# Designing a minibinder for a peptidase C39-like protein

The target is a peptidase C39-like domain-containing protein from Actinomycetes.

Target sequence: MACLQSLLHGWTDIRLPMRELLSLALERGCYVVEPQGKVRGLIYRPFMAWVSSHFGFACQLVENTPIQESARAVRPGQALIASVSPEIRDPGTREPRRGGHLVLVHEAHGGTVRFHNPSGYSHNADSASLPMHVFERFHAGRGILVSAPP

Starting binder sequence: NDEEDDDELYIGYDPSDPEAMEEQLHVYGLIVDIALENFRKLVASGRATPEDRRMMRNLMRNYMEFAREYAEARAAAAQ

The two are predicted to dock like this:
């Protein structure tokens, strides 16, 4: 949800608090509370459908694609919500997991990616920069390419 | 689609990184708050089932357990 809040801030005049975004996401099935009390999410396809219908963003699912390839689509008005390990905050991590956390890649050139890495507060999302080969160590190879409305 | 979400299936899995846990705890807490509001509406209208009560109790327990794990991880990282 923090990645979506960042896109709304950068691309629109829409300003919704995290609670309101999560309430809408729950209604749309992007998160599901299971009978045993576990919370399942983020579920990509309901999220893409909701974001397209409510905010007019174009969404494209990215699968099995290295960051060097996905980054070619990153430009003004196009950003990548990428699945990475939360361990990416410590780039020296040995044998990191791949995935489990979402970051917003907003710039990619010169063999470097720049991304917002949420820290639990939407207004305090950290900006980070890593070489693509380092980023790839934590990257699941999946995400959502999001484009601003024309 | 569900297959693409395997690593992200559940909020509150136990990473050792306190900053990642803090983000999840914030999101988890907001979801609990929303679920509690909806549950209170069901109670007020007389439509809350035993299943609704069990789910809400389980959700609260899981959240409190994750919050405790976060506090422990934060204390360990501070040493």
């Amino acid at each position: 949800m923090a990645c979506l809040q960042s896109l709304l801030h950068g691309w629109t005049d829409i300003r919704l608090p995290m609670r309101e975004l999560l309430s809408l996401a729950l209604e749309r099935g992007c998160y599901v509370v299971e009978p045993q009390g576990k919370v399942r999410g983020l579920i990509y396809r309901p999220f893409m459908a909701w974001v397209s219908s409510h905010f007019g963003f174009a969404c494209q699912l990215v699968e099995n694609t290295p960051i060097q390839e996905s980054a070619r689509a990153v430009r003004p008005g196009q950003a990548l919500i990428a699945s990475v390990s939360p361990e990416i905050r410590d780039p020296g991590t040995r044998e990191p997991r791949r995935g489990g956390h979402l970051v917003l890649v907003h710039e990619a050139h010169g063999g470097t990616v720049r991304f917002h890495n949420p820290s639990g507060y939407s207004h305090n999302a950290d900006s980070a920069s890593l070489p693509m080969h380092v980023f790839e160590r934590f990257h699941a190879g999946r995400g959502i390419l999001v484009s601003a409305p024309p | 689609n569900d297959e693409e979400d395997d690593d992200e299936l559940y909020i509150g899995y136990d990473p050792s990184d306190p900053e990642a846990m803090e983000e999840q705890l914030h999101v988890y807490g907001l979801i609990v708050d929303i679920a509690l509001e909806n549950f209170r509406k069901l109670v007020a209208s007389g439509r809350a089932t035993p299943e609704d009560r069990r789910m809400m109790r389980n959700l609260m327990r899981n959240y409190m357990e994750f919050a405790r794990e976060y506090a422990e991880a934060r204390a360990a990282a501070a040493q």

Every structure and outcome described here comes from computer prediction, and none has been measured.

## Design 1: proline in place of Glu19

Glu19, in the binder's first helix, lies against target Arg89 and forms a salt bridge with it. With proline there, the binder is predicted to bind worse. Pro19 makes no lasting contact, and binder Tyr10 loses its hold on target Glu34 and Arg40. The missing charge pair may contribute, as may proline's inability to donate a backbone hydrogen bond.

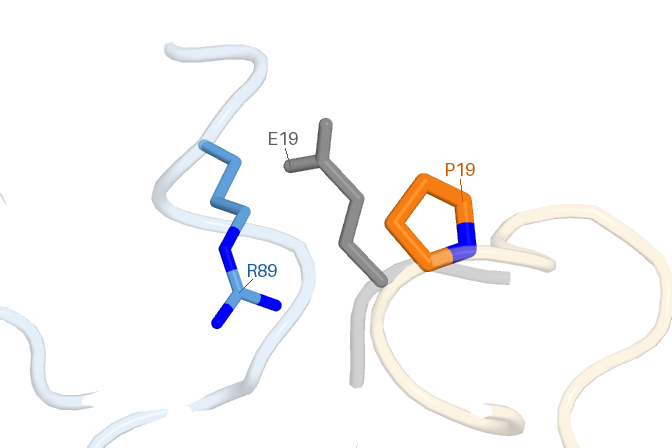
Proline in place of Glu19 near target Arg89, with the old side chain gray, the new one orange and target residues blue. The close-ups each come from a single predicted structure, whose polar contacts are dashed; the text follows the consensus of the predictions, so the two can differ.

## Design 2: phenylalanine in place of Glu19, methionine in place of Gln24

Glu19 again starts paired with target Arg89, while Gln24, in the same helix, only grazes target Gly100. Predicted binding is reduced. Phe19 rests against Arg89 but cannot form a salt bridge, Met24 finds no steady partner, and binder Tyr10 again leaves target Glu34. Either change could be responsible.

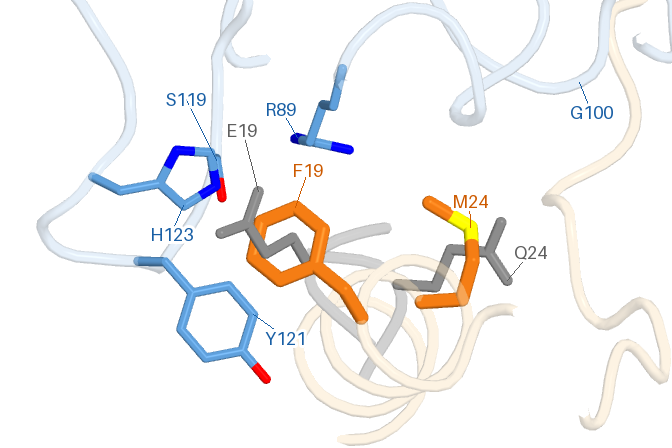
Phenylalanine at 19 and methionine at 24, with target Arg89, Gly100 and Tyr121.

## Design 3: arginine in place of Glu19, glutamate in place of Leu30

Besides Glu19's link to target Arg89, this design alters Leu30, which sits on the first helix against target Met18, Arg19 and Leu22. By the model, it is less likely to bind. Binder Arg19 merely brushes target Asp90. Glu30 forms a salt bridge with target Arg19 and a hydrogen bond with Tyr121, but leaves Met18. These polar gains may not repay the loss of a hydrophobic side chain and the Arg89 pairing.

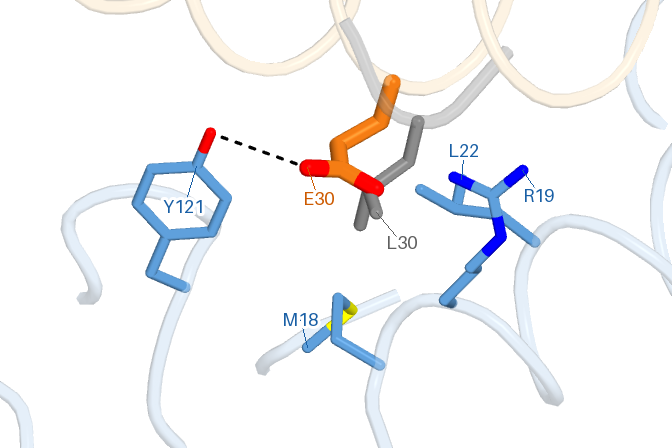
Glutamate in place of Leu30, with target Met18, Arg19, Leu22 and Tyr121.

## Design 4: glycine in place of Leu9, leucine in place of Ile11

Both residues lie in the binder's N-terminal loop. Leu9 makes a backbone hydrogen bond with target Gly41. Ile11 makes one with target Val39, and also touches Val39 and Tyr31. The pair is predicted to be helpful, and this design becomes the parent sequence.

Both backbone bonds survive, and Leu11 still contacts Val39. Further back, binder Asp6 now lies against target Tyr44 and bonds to its backbone. Glycine's flexibility may let the loop settle along more of the target, although the two changes cannot be separated.

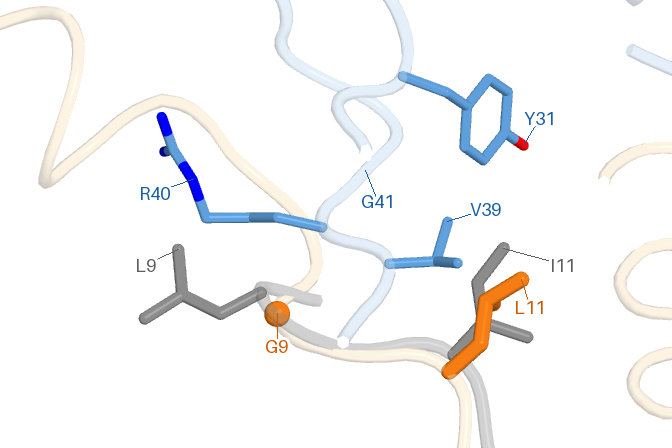
Glycine at 9 and leucine at 11, with target Tyr31, Val39, Arg40 and Gly41.

## Design 5: serine in place of Glu23

In the parent sequence, Glu23 of the first helix touches Pro118 and Ser119 in a target loop. Serine leaves predicted binding unchanged. It reaches only Ser119, which suggests that neither the charge nor the length of glutamate is needed here.

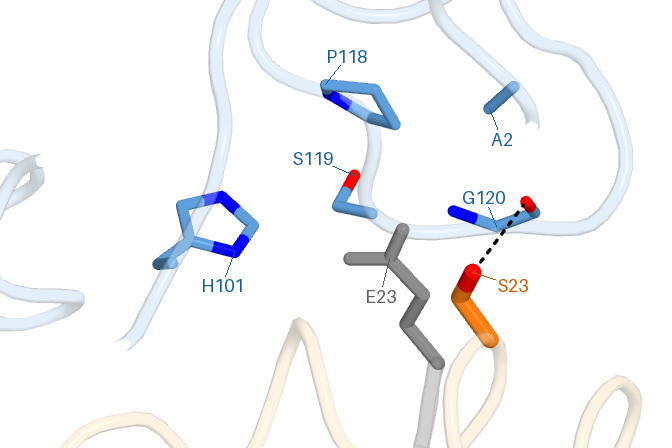
Serine in place of Glu23, with target His101, Pro118 and Ser119.

## Design 6: glycine in place of Glu23

This change removes the side chain that meets target Pro118 and Ser119. It is predicted to be harmless. Gly23 only skims target Ser119, Gly120 and Tyr121, while binder Val27 gains contact with Gly120. Position 23 appears to contribute little.

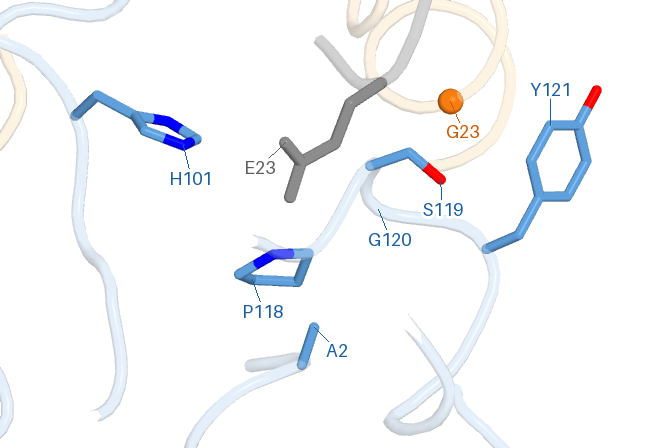
Glycine in place of Glu23, with target Ser119, Gly120 and Tyr121.

## Design 7: valine in place of Asp6

Asp6, in the binder's loop, lies against target Tyr44 and bonds to its backbone. Its charge pairs with target Arg45 but sits near the like charge of Glu63. Predicted binding holds steady with valine. Val6 keeps both Tyr44 interactions and touches target Leu61 and Glu63. Losing an attraction and a repulsion together may roughly cancel out.

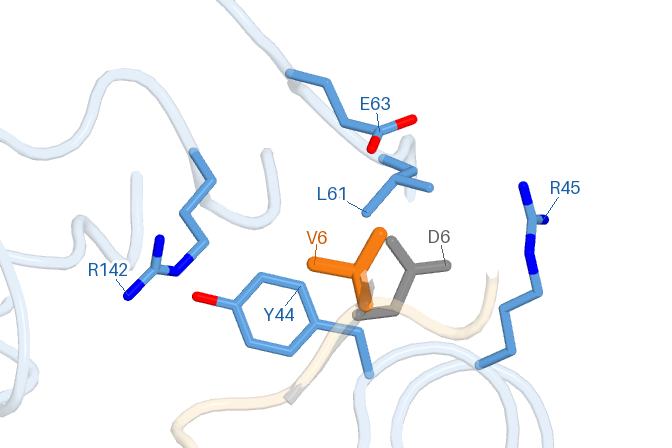
Valine in place of Asp6, with target Tyr44, Arg45, Leu61 and Glu63.

## Design 8: arginine in place of Tyr10, glutamine in place of Glu23

The loop residue Tyr10 hydrogen-bonds to target Glu34 and lies across Glu34, Lys38 and Arg40. Glu23 touches target Pro118 and Ser119. This binder is predicted to bind worse. Its pose shifts, Arg10 has no stable partner, and Gln23 keeps only Ser119. Since position 23 tolerates other changes, arginine is the likelier cause, perhaps because Lys38 and Arg40 repel it.

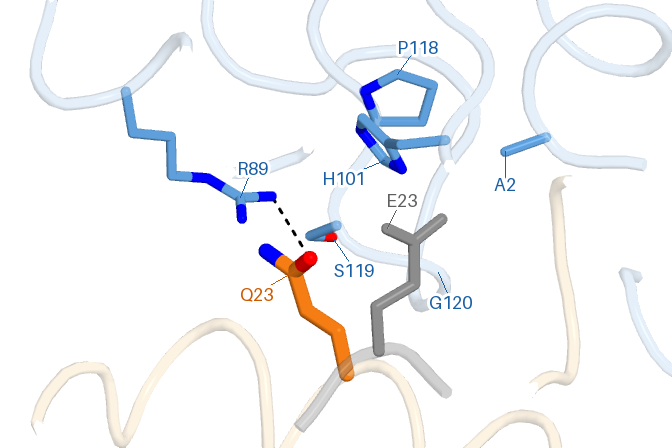
Glutamine in place of Glu23, with target His101, Pro118 and Ser119.

## Design 9: tryptophan in place of Asp7, aspartate in place of Glu37

Asp7, in the loop, contacts target Ile43 and forms a salt bridge with Arg40. Glu37, on the first helix, pairs with target Arg19. The model finds the design about as likely to bind as the parent sequence. Trp7 still touches Arg40 and Ile43, and Asp37 keeps its salt bridge. Surface contact may be enough at position 7.

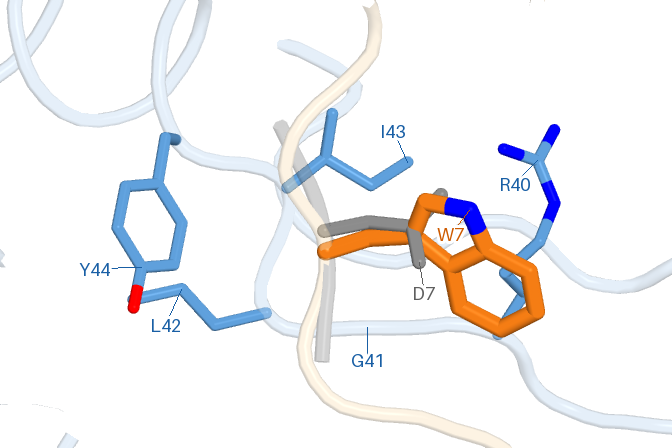
Tryptophan in place of Asp7, with target Arg40 and Ile43.

## Design 10: glutamate in place of Gly9, tyrosine in place of Val27

Gly9 bonds to the backbone of target Gly41, and Val27, on the first helix, touches target Leu22. Together the changes are predicted to be harmful. Glu9 keeps the backbone bond, but Tyr27 meets target Met18 instead, the pose moves, and binder Asp6 leaves target Tyr44. Added bulk at either position could explain the displacement.

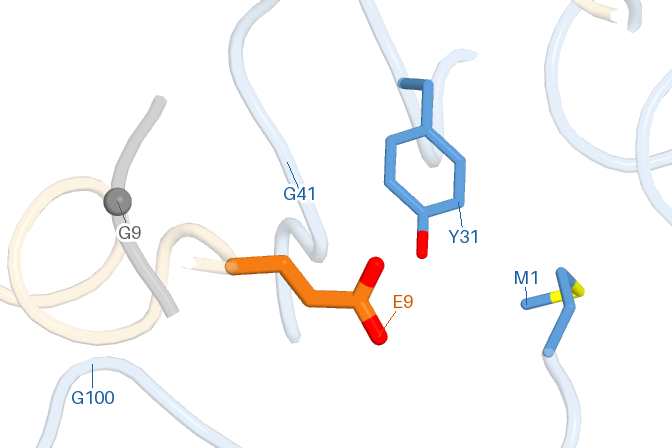
Glutamate in place of Gly9, with target Tyr31, Gly41 and Gly100, and the old binder laid onto the new pose.

## Design 11: asparagine in place of Asp6, phenylalanine in place of Tyr10

Asp6 holds target Tyr44 and Arg45, while Tyr10 spans target Glu34, Lys38 and Arg40. Predicted binding is reduced. Asn6 only grazes target Leu42, and Phe10 rests on target Val39 instead. Phenylalanine lacks the hydroxyl that bonds to Glu34, which may loosen the loop, but asparagine could share the responsibility.

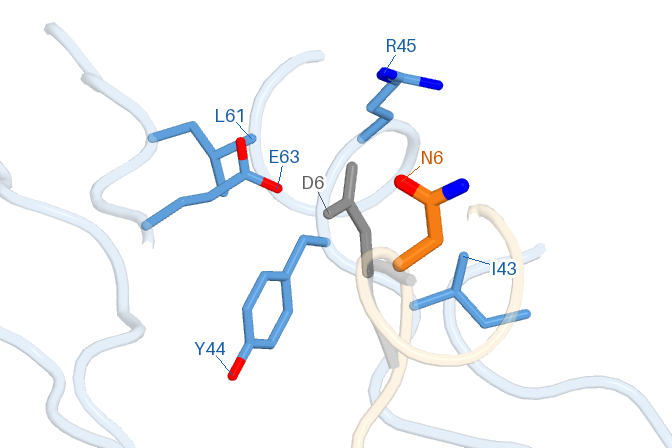
Asparagine in place of Asp6, with target Tyr44, Arg45 and Glu63.

## Design 12: proline in place of Asp2, phenylalanine in place of Leu59

Asp2, near the binder's N-terminus, has no regular target partner. Leu59, on the second helix, sits against target Val33 and Gly37. The design is less likely to bind, by the model. Pro2 remains free, while Phe59 keeps both contacts and adds target Val39. The contacts do not explain the decline.

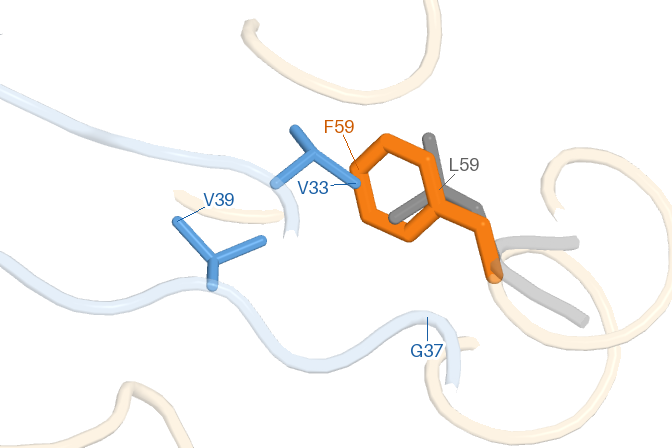
Phenylalanine in place of Leu59, with target Val33, Gly37 and Val39.

## Design 13: asparagine in place of Asp7, arginine in place of Asn58

Asp7 touches target Ile43 and pairs with Arg40. Asn58, on the second helix, bonds to the backbone of target Pro35 and touches Gln36. Predicted binding is unchanged. Arg58 reproduces asparagine's contacts, and Asn7 loses only the salt bridge, which again looks dispensable.

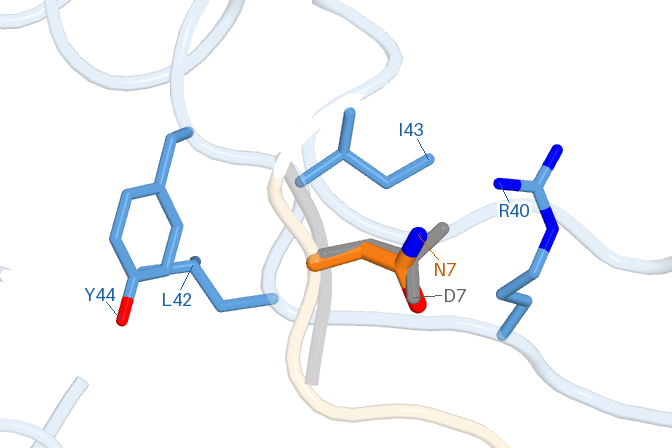
Asparagine in place of Asp7, with target Arg40 and Ile43.

## Design 14: phenylalanine in place of Glu23

A large ring replaces the glutamate beside target Pro118 and Ser119. The binder is predicted to bind about as well as before. Phe23 spreads over target Ser119, Gly120 and Tyr121, while binder Ile31 loses target Tyr31. There seems to be room here, but little reward for filling it.

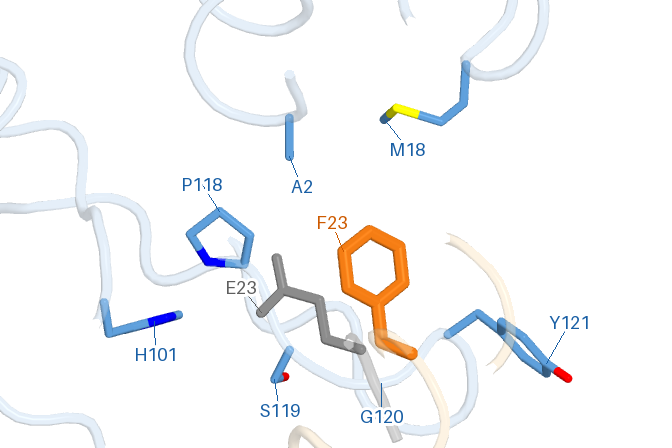
Phenylalanine in place of Glu23, with target Ser119, Gly120 and Tyr121.

## Design 15: tryptophan in place of Asp2

Asp2 makes no lasting contact with the target. The change is predicted to be harmless, and Trp2 also stays clear. This tolerance points toward Phe59 as the problem in design 12, though proline could have its own effect on the backbone.

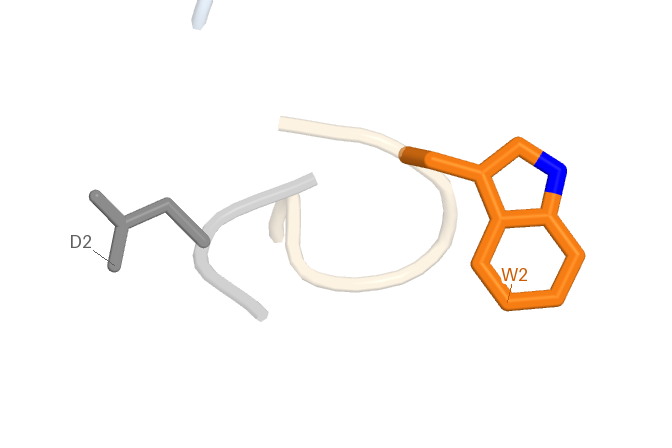
Tryptophan in place of Asp2, with the old binder laid onto the new pose and no target residue close enough to draw.

## Design 16: lysine in place of His26

His26, on the first helix, rests against target Gly120 and Tyr121. Lysine makes no real difference to predicted binding. It only brushes Tyr121, so this target loop probably supplies little of the grip.

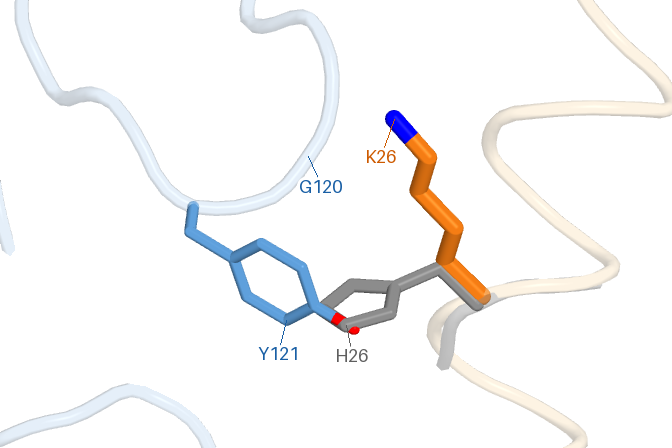
Lysine in place of His26, with target Gly120 and Tyr121.

## Design 17: serine in place of Asp6, glutamate in place of Asp33

Asp6 contacts target Tyr44 and Arg45, and Asp33, on the first helix, forms a salt bridge with target Arg19. Predicted binding stays level. Glu33 preserves its bridge, and Ser6, like valine, keeps the Tyr44 contact and backbone bond. Holding Tyr44 seems more important than carrying a charge at position 6.

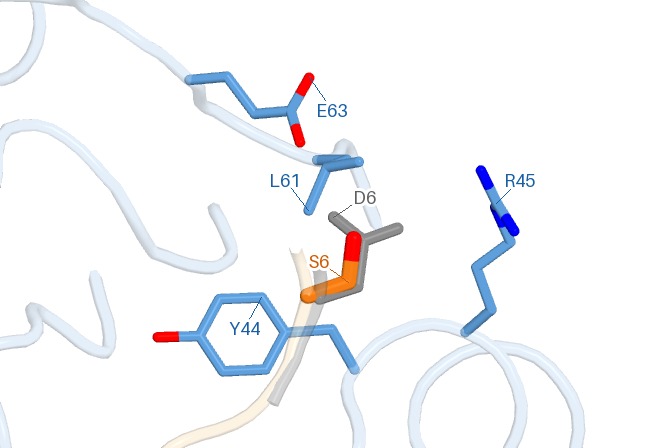
Serine in place of Asp6, with target Tyr44, Arg45 and Glu63.

## Design 18: valine in place of Glu8, isoleucine in place of Glu37

The loop residue Glu8 hydrogen-bonds to target Tyr44 and Ser83 and to the backbones of Leu42, Gly100 and His101. It also touches target Leu102 and forms a salt bridge with Arg142. Glu37 pairs with target Arg19.

The design is predicted to bind worse. Val8 touches only target Gly41, Ile37 has no steady contact, and binder Asp33 also loses its bridge to target Arg19. Hydrophobic side chains cannot sustain these polar networks, and either loss could account for the result.

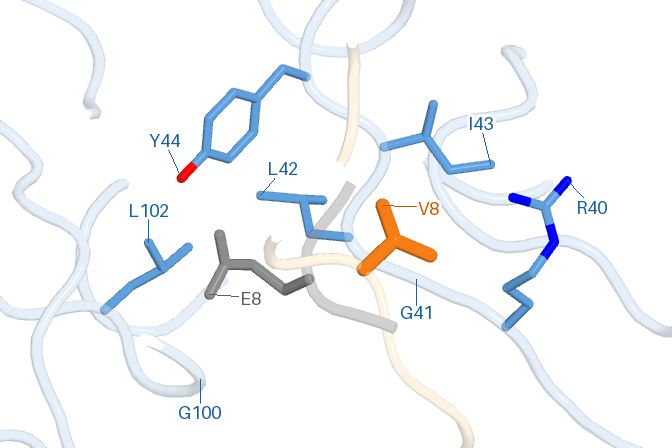
Valine in place of Glu8, with target Gly41, Tyr44, Gly100 and Leu102.

## Design 19: asparagine in place of Asp14

Asp14, in the loop before the first helix, forms a salt bridge with target Arg97. Predicted binding is improved, and the change is carried forward. Asn14 has no stable target contact, but binder Tyr13 now lies against Arg97, and binder Glu22 reaches target Tyr121. Releasing the bridge may free Arg97 to meet the tyrosine ring.

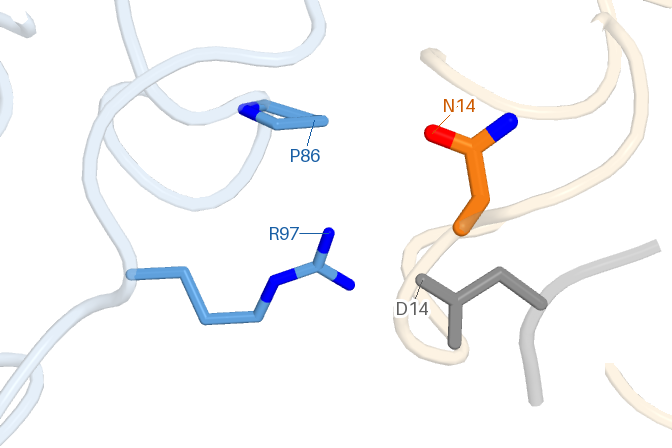
Asparagine in place of Asp14, with target Pro86 and Arg97.

## The final binder

The best design overall is design 19, with glycine in place of Leu9, leucine in place of Ile11 and asparagine in place of Asp14. It is predicted to bind far better than the starting binder, and its modelled interface is confident.

Final binder sequence: NDEEDDDEGYLGYNPSDPEAMEEQLHVYGLIVDIALENFRKLVASGRATPEDRRMMRNLMRNYMEFAREYAEARAAAAQ

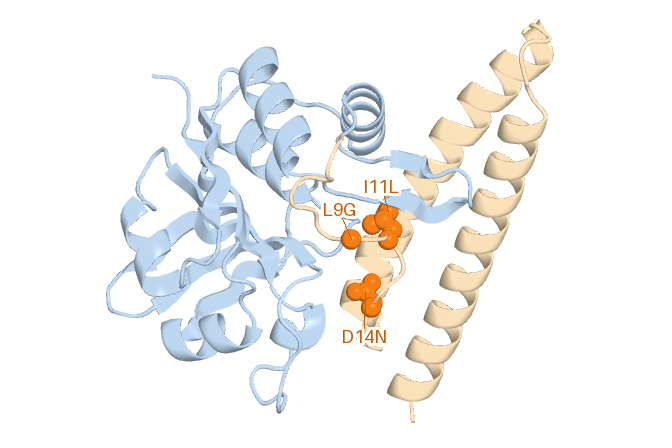
The whole final complex, with the target pale blue, the binder pale orange and side chains that differ from the start as orange spheres.

## What the target wants

The predictions favor a binder loop that follows target Val39 to Tyr44 through backbone hydrogen bonds, with Gly9 and Leu11 together. They favor glutamate at 8 for the polar site around target Ser83 and Arg142, tyrosine at 10 for target Glu34, and neutral asparagine at 14.

On the first helix, the best model sets hydrophobic Val27, Leu30, Ile31 and Ile34 around target Leu22. It has acids at 33 and 37 facing target Arg19, and Glu19 beside target Arg89. On the second helix, Met55 and Leu59 cover target Val33. Binder positions 2, 6, 7, 23, 26 and 58 accept some variation.

The predictions discourage replacing Glu19, stripping the acids from 8 and 37, losing Tyr10, charging position 30, or adding bulk at 9, 27 or 59. Most of these cautions come from paired changes, so the responsible position remains uncertain.